Nanobody mutants against Chloracidobacterium ThiS

The target is the thiamine biosynthesis protein ThiS from Chloracidobacterium.

Target sequence: MEITINGEKRALPGHLTLAELLAELGLTDLRRVAVERNGALAPRDQWGKLQLADGDQLEIVHFVGGG

Starting nanobody (VHH), numbered sequentially along the chain: EVQLVESGGGLVQAGDSLRLSCTASGRTFRIFFTAWFRQAPGKEREFVSVIQPGNGFTDYADSVRGRFSISADSAKNTVYLQMNSLKPEDTAVYYCAVITEARSEVDDSEENFDHWGQGTQVTVSS

In silico complex, binder last:
């Protein structure tokens, strides 16, 4: 399966949910992450159910500041 | 294009509460984060609070933590800033701003926010 993450193509080893992909990317503080899939924001409560498909385009934005 | 309109500003006394609203229109489907900033006379614009309603994420500047609360009504494309226990130093123009351009990492610096409202004046007298 091949998808695009933040403009870069990535080859993935089979079927993954969005939640599994985020774990594979090492994102540990998911409260601060927003994800757009194919032009639409994916709410956090759907990440565990959202099956990634070949050709998916993801924008993953991490809010790293604040204080 | 996203358009932002702030409302709810006014003149109040120290200790009072006020609720600001920021209503978004246009291409609201691409809003990653919504924030409030403020600018006091003669000072740089500073971060106040940020929200991502879909994730339950909120954060606050230390100067307002515990007094201000950010929330959203996604059905109305509106973000609120509830300001309690107001002090004269909270006097400022309050701006709503959003991040709509995808970048792998963003923070509370104003450079990350690509659309801004016109601002609403909040004045707190002693």

All structures and binding outcomes here are computed predictions, and none has been checked by experiment.

1. F33->Y + N55->L + R103->Y + F113->Y seems to diminish predicted affinity sharply relative to the starting design, which remains the baseline. In that design, binder F33 rests on target A34, V61 and F63, and binder N55 hydrogen-bonds to the backbone of target V33 and R44. Binder R103 and F113 only graze the surface. The mutant cannot be placed reliably on the target, so contacts do not reveal which mutation is responsible.

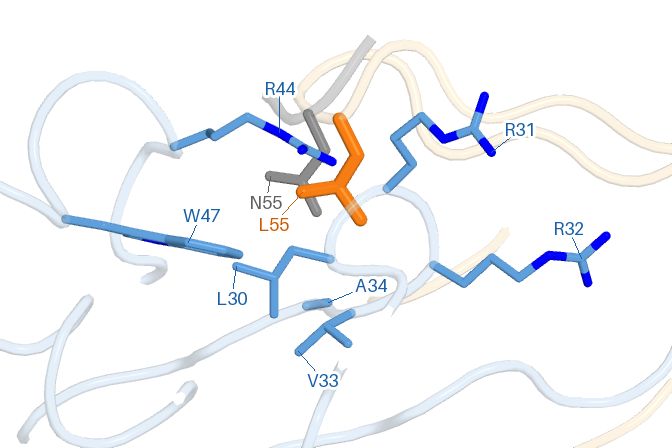
N55->L near target R31, V33, R44 and W47, with the old side chain gray, the new one orange and target residues blue. In every panel, a dashed line is a polar contact in that particular model; the text counts only contacts that most of the models share.

2. F29->S + G54->V on the target: a probable improvement in predicted binding, and the new baseline. In CDR2, binder G54 hardly reaches target P43 and R44, whereas valine settles against P43. Binder position 29 stays peripheral, and binder R30 gains packing against target E36. The added nonpolar contact with the proline may explain the gain, but neither mutation is tested alone.

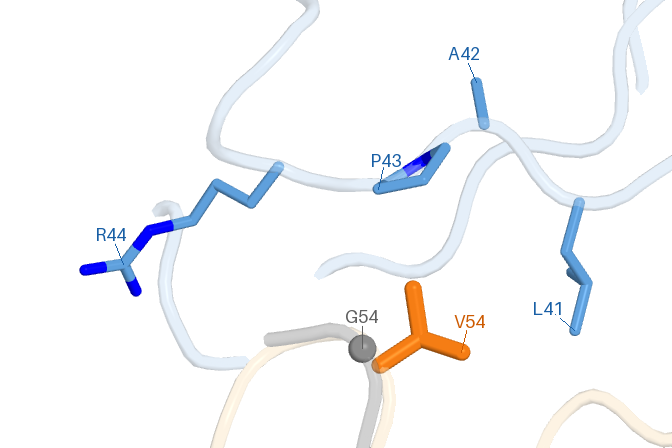
G54->V with target L41, A42, P43 and R44.

3. Put simply, Q52->N + N55->S + A102->P + S104->G is predicted to make this binder stick less tightly, so the baseline stands. Binder N52 gains hydrogen bonds to the backbone of target R31 and V33, while S55 trades the bonds to target V33 and R44 for one to R31. Binder D59 loses its salt bridge to target R32. The CDR3 mutations keep their contacts, though proline and glycine could alter the loop's flexibility. No single cause can be picked out.

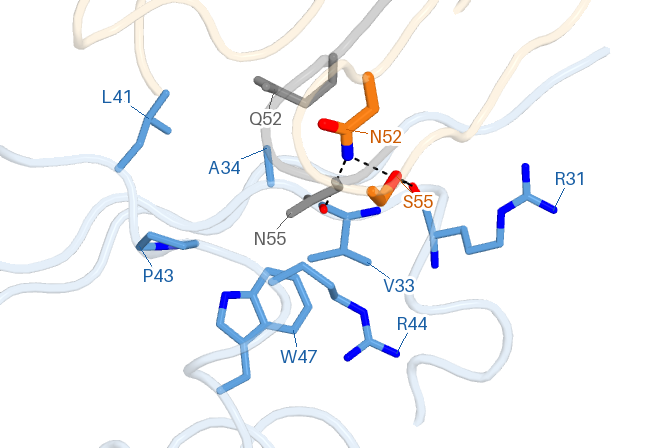
N55->S and Q52->N with target R31, V33, A34 and R44.

4. Predicted binding by the F57->Q mutant trails that of the baseline, and it is dropped. Binder F57 lies against target R31, R32 and F63, but glutamine keeps only R31. Nearby, the hydrogen bond to the target V33 backbone passes from binder N55 to Q52, and binder V54 picks up target L41. The arginine chains and phenyl ring of this patch probably suit a broad aromatic face better than a flexible amide.

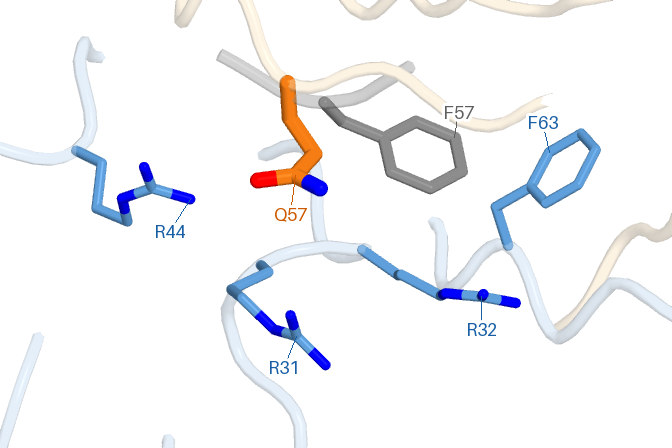
F57->Q with target R31, R32, R44 and F63.

5. One would expect the N55->T mutant to bind more tightly than the baseline, which it replaces. Threonine hydrogen-bonds to the backbone of target R31 instead of V33 and R44, and leans on target R31 and W47. Binder Q52 now meets target A34, and binder V54 meets target R44. A branched side chain with both a hydroxyl and a methyl group may seat CDR2 more snugly.

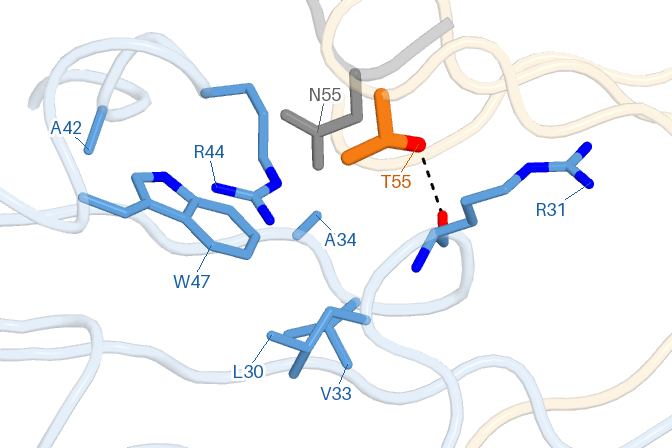
N55->T with target R31, V33, R44 and W47.

6. Per the model, F32->N probably impairs recognition of the target severely, and it is discarded. Binder F32, in CDR1, spans target A34, E36, L41, E59 and V61. With asparagine, no dependable bound arrangement emerges. A short polar side chain presumably cannot cover this partly hydrophobic patch as the ring does.

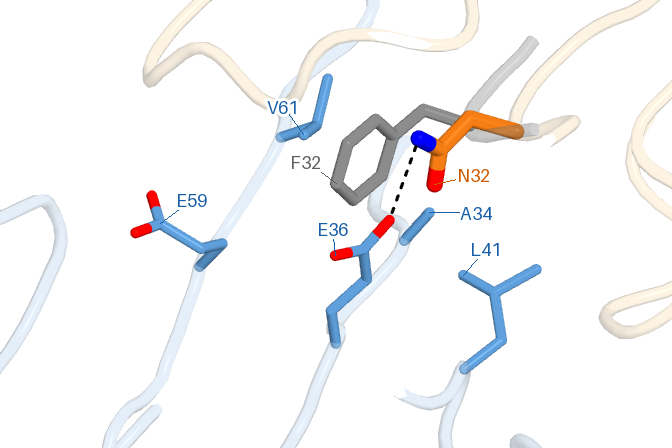
F32->N with target A34, E36, L41, E59 and V61.

7. Q52->N + F57->W + E105->D + D108->Y seems to enhance predicted affinity and becomes the baseline. Binder N52 exchanges contact with target A34 for hydrogen bonds to the R31 and V33 backbone. Binder W57 retains target R31, R32 and F63, and D105 retains target V64. Where binder D108 only skimmed the surface, tyrosine lies on target F63 and G65. Binder F33 and F113 gain target R32 and F63 respectively, while T55 loses target W47. More aromatic cover around target F63 plausibly helps, but the credit belongs to the set. Q52->N makes the same bonds in mutant 3, so those alone do not guarantee a gain.

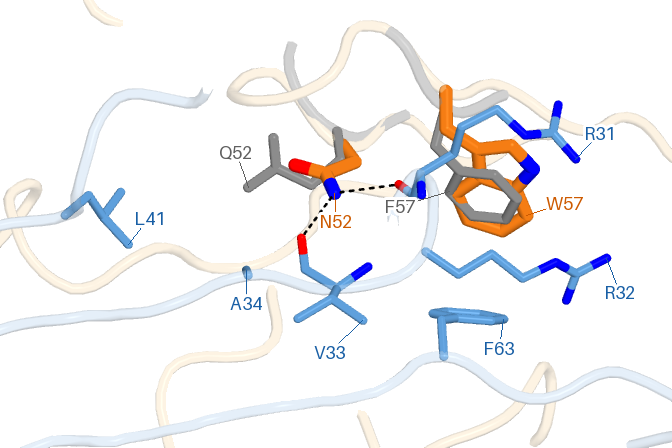
F57->W and Q52->N with target R31, R32, V33 and F63.

8. S104->R on the target: a probable wash in predicted binding, so the baseline keeps serine. Either residue forms a main-chain hydrogen bond with the backbone of target H62. That bond needs no particular side chain, which may be why such a large change in size and charge is tolerated.

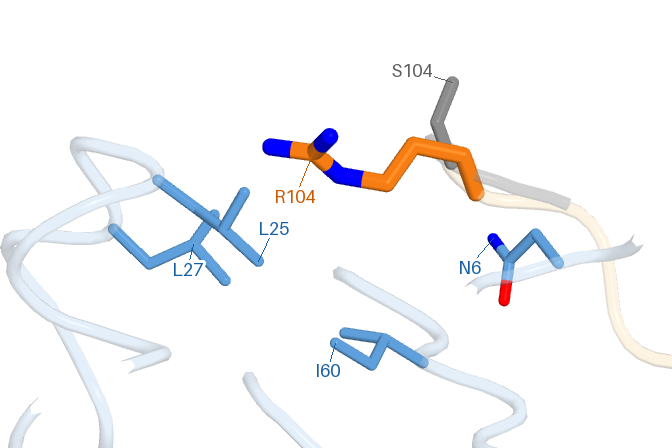
S104->R with target N6, L25, L27 and I60.

9. Put simply, F32->R + A102->Q is predicted to make this binder stick far less tightly, and it is set aside. The new arginine forms a salt bridge with target E36 and still touches A34 and V61, but loses the ring's packing against E36 and L41. Binder position 102 stays on target E59. The charge pair apparently fails to replace the aromatic fit, although the larger glutamine could also contribute.

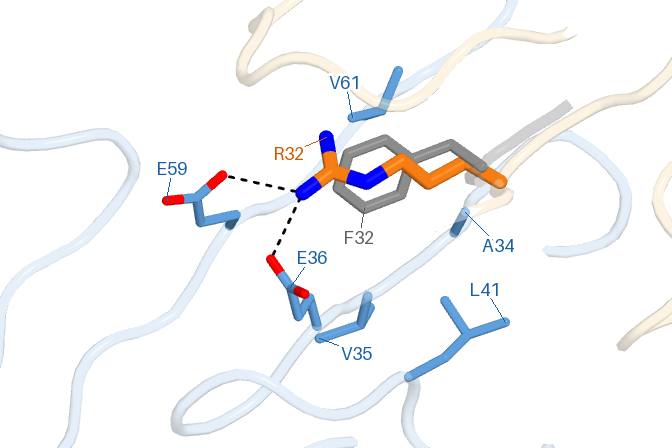
F32->R with target A34, E36, L41 and V61.

10. Predicted binding by the F32->L + N52->P + E101->Y + S109->T mutant falls far behind that of the baseline, which stays. Its placement on the target is too uncertain to read contacts from. Leucine removes the ring at binder position 32, and proline cannot donate the hydrogen bonds that binder N52 can offer the target backbone. These are likelier causes than the mutations at binder E101 and S109, which have no stable contact to lose.

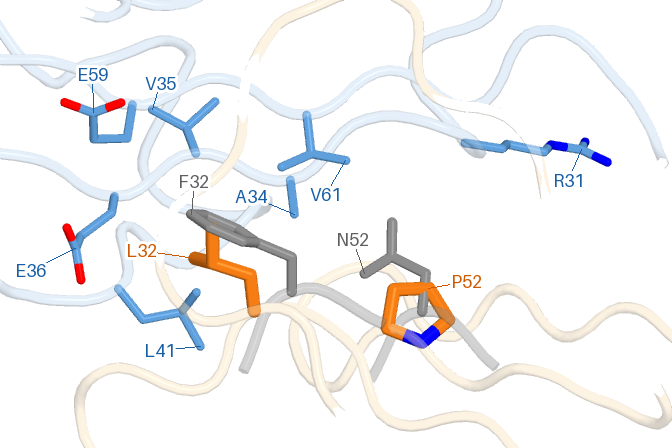
F32->L and N52->P with target R31, A34, E36, L41 and V61.

11. One would expect the R103->S + S109->A mutant to bind about as tightly as the baseline, and it is not adopted. Binder R103 merely brushes target N6, I60, V61 and H62, and serine brushes only V61. Binder position 109 has no lasting contact either way. Both side chains look dispensable, even though binder F113 slips off target F63.

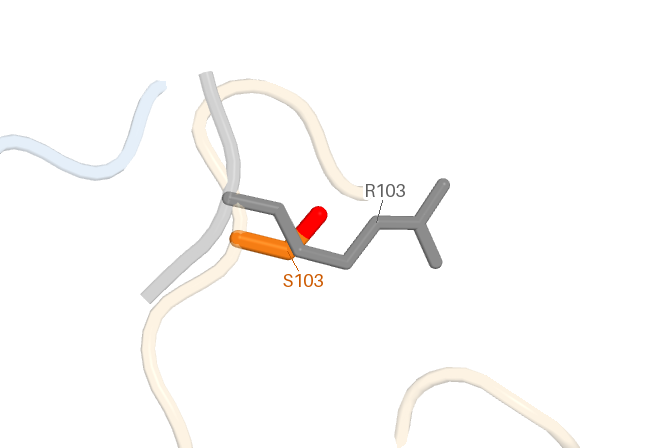
R103->S, with no target residue near enough to draw.

12. Per the model, V106->F probably impairs recognition of the target greatly, so valine stays. Both residues sit against target V61 and F63 and make main-chain hydrogen bonds with H62 and V64. Elsewhere, binder S104 loses its backbone bond to target H62, and binder I99 replaces F113 against target F63. The bulkier ring may push neighboring parts of CDR3 out of position.

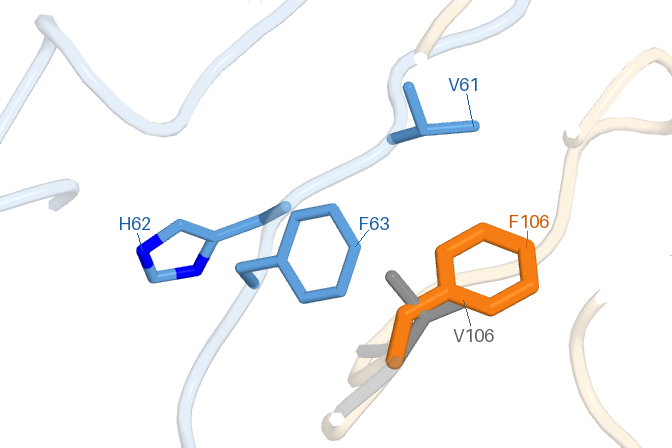
V106->F with target V61, H62 and F63.

13. R30->S + E101->K + S104->R + N112->S seems to enhance predicted affinity and is carried forward. Binder S30 hydrogen-bonds to target E36 in place of arginine's salt bridge and packing, and binder I99 gains target F63. Binder R104 keeps the backbone bond to target H62, while positions 101 and 112 remain without a stable partner. S104->R alone is neutral in mutant 8, so the gain probably involves the other mutations or their combination. The contacts do not settle which.

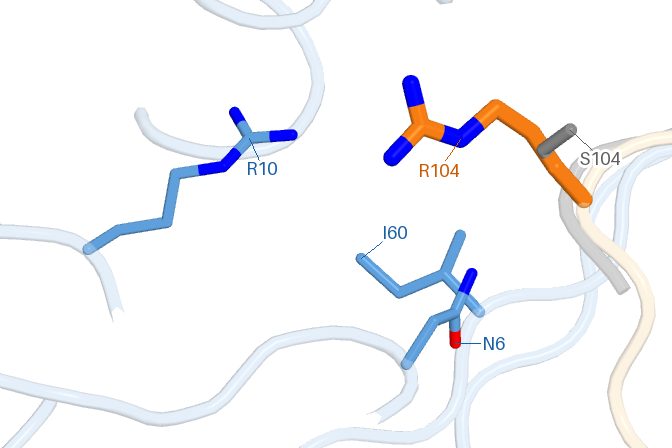
S104->R with target N6, R10 and I60.

14. F32->Y on the target: a probable improvement in modelled binding, and the baseline takes it up. Tyrosine preserves the ring's contacts with target A34, E36, L41 and V61 and adds a hydrogen bond to E36. Unlike arginine in mutant 9, it engages that carboxylate without giving up packing, which likely explains the gain.

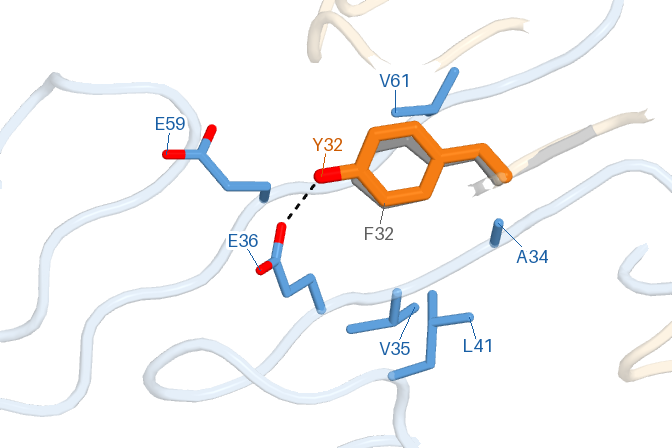
F32->Y with target A34, E36, L41 and V61.

15. Put simply, I99->L + R104->H + D105->P + F113->Y is predicted to make this binder stick much less tightly, and it is rejected. The binder shifts on the target. Its positions 99 and 113 leave target F63, position 105 leaves target V64, and H104 loses the backbone bond to target H62, only grazing N6. Binder F33 and V54 also lose target A34 and P43 respectively. Proline may distort the CDR3 stretch that pairs with the target backbone, but its effect is not isolated.

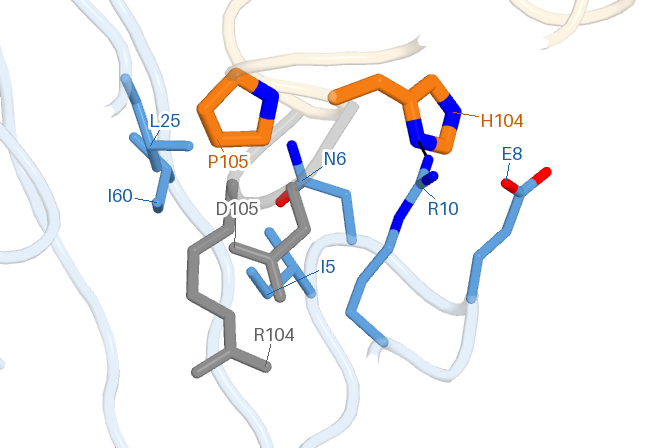
R104->H and D105->P with target N6, E8, R10 and I60, the old binder superposed on the new pose.

16. Predicted binding by the F33->W mutant trails that of the baseline by a wide margin, and phenylalanine stays. Tryptophan keeps target R32 and F63 and gains V33, but loses A34 and V61. Binder R104 also comes close to target R10, a potentially repulsive pairing. The indole is probably too large for the hydrophobic spot that the phenyl ring occupies.

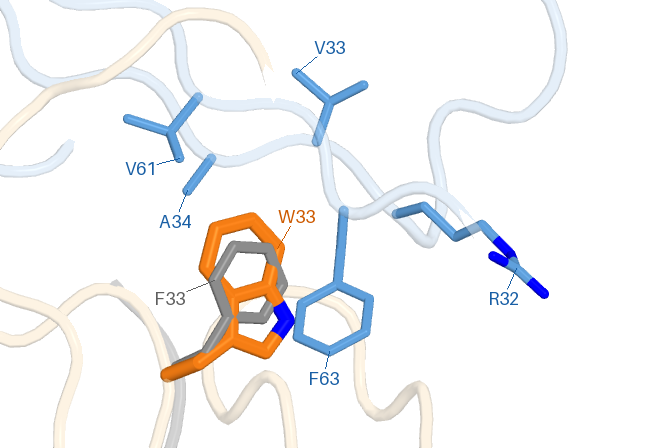
F33->W with target R32, V33, A34, V61 and F63.

17. One would expect the Y32->W mutant to bind far more weakly than the baseline, which is retained. Tryptophan adds contact with target V35 and E59 but gives up the hydrogen bond to E36. Binder F33 comes off target A34, and binder V54 off target P43. Phenylalanine does well without that hydrogen bond, so excess bulk displacing nearby binder residues is the likelier cause.

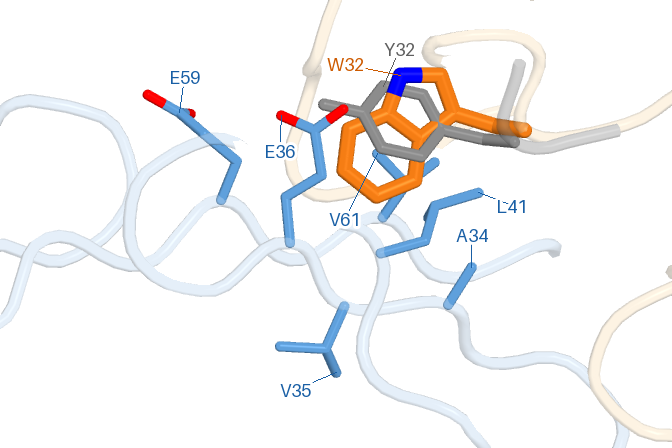
Y32->W with target A34, V35, E36, L41, E59 and V61.

The best design overall is mutant 14, predicted to bind far better than the starting nanobody, with a confidently modelled interface. It carries F29->S + R30->S + F32->Y + Q52->N + G54->V + N55->T + F57->W + E101->K + S104->R + E105->D + D108->Y + N112->S.

Final sequence: EVQLVESGGGLVQAGDSLRLSCTASGRTSSIYFTAWFRQAPGKEREFVSVINPVTGWTDYADSVRGRFSISADSAKNTVYLQMNSLKPEDTAVYYCAVITKARRDVDYSEESFDHWGQGTQVTVSS

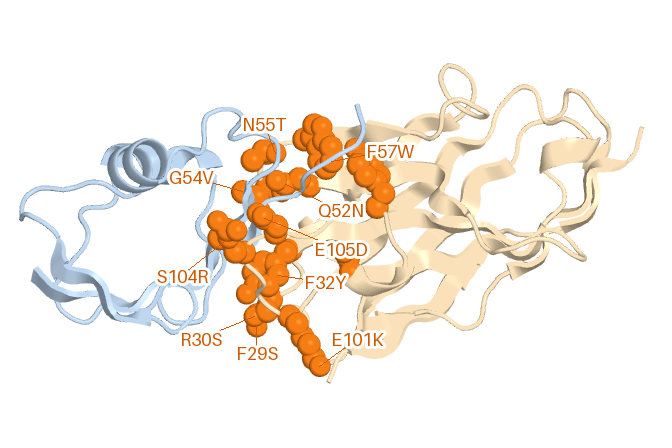
The whole final complex, with the target pale blue, the binder pale orange and side chains that differ from the start as orange spheres.

In CDR1, the predictions favor single-ring aromatics over the target surface around A34 and V61. Tyrosine does best at binder position 32, where it also bonds to target E36, and phenylalanine suits position 33. A salt bridge from binder position 30 appears unnecessary.

In CDR2, they favor threonine at 55 and an aromatic at 57 against target R31, R32 and F63. Binder V54 on target P43 and binder N52 bonded to the target backbone also fit, though both arrive alongside other mutations.

In CDR3, they favor main-chain pairing of binder 104 and 106 with target H62 and V64, with a compact valine at 106 and either serine or arginine at 104. Binder I99, Y108 and F113 add hydrophobic cover around target F63.

The predictions argue against extra bulk in the core of the interface (tryptophan at binder 32 or 33, phenylalanine at 106) and against giving up the ring at 32 or 57. Proline at binder 52, 102 or 105 is also suspect, though it appears only in combined mutants.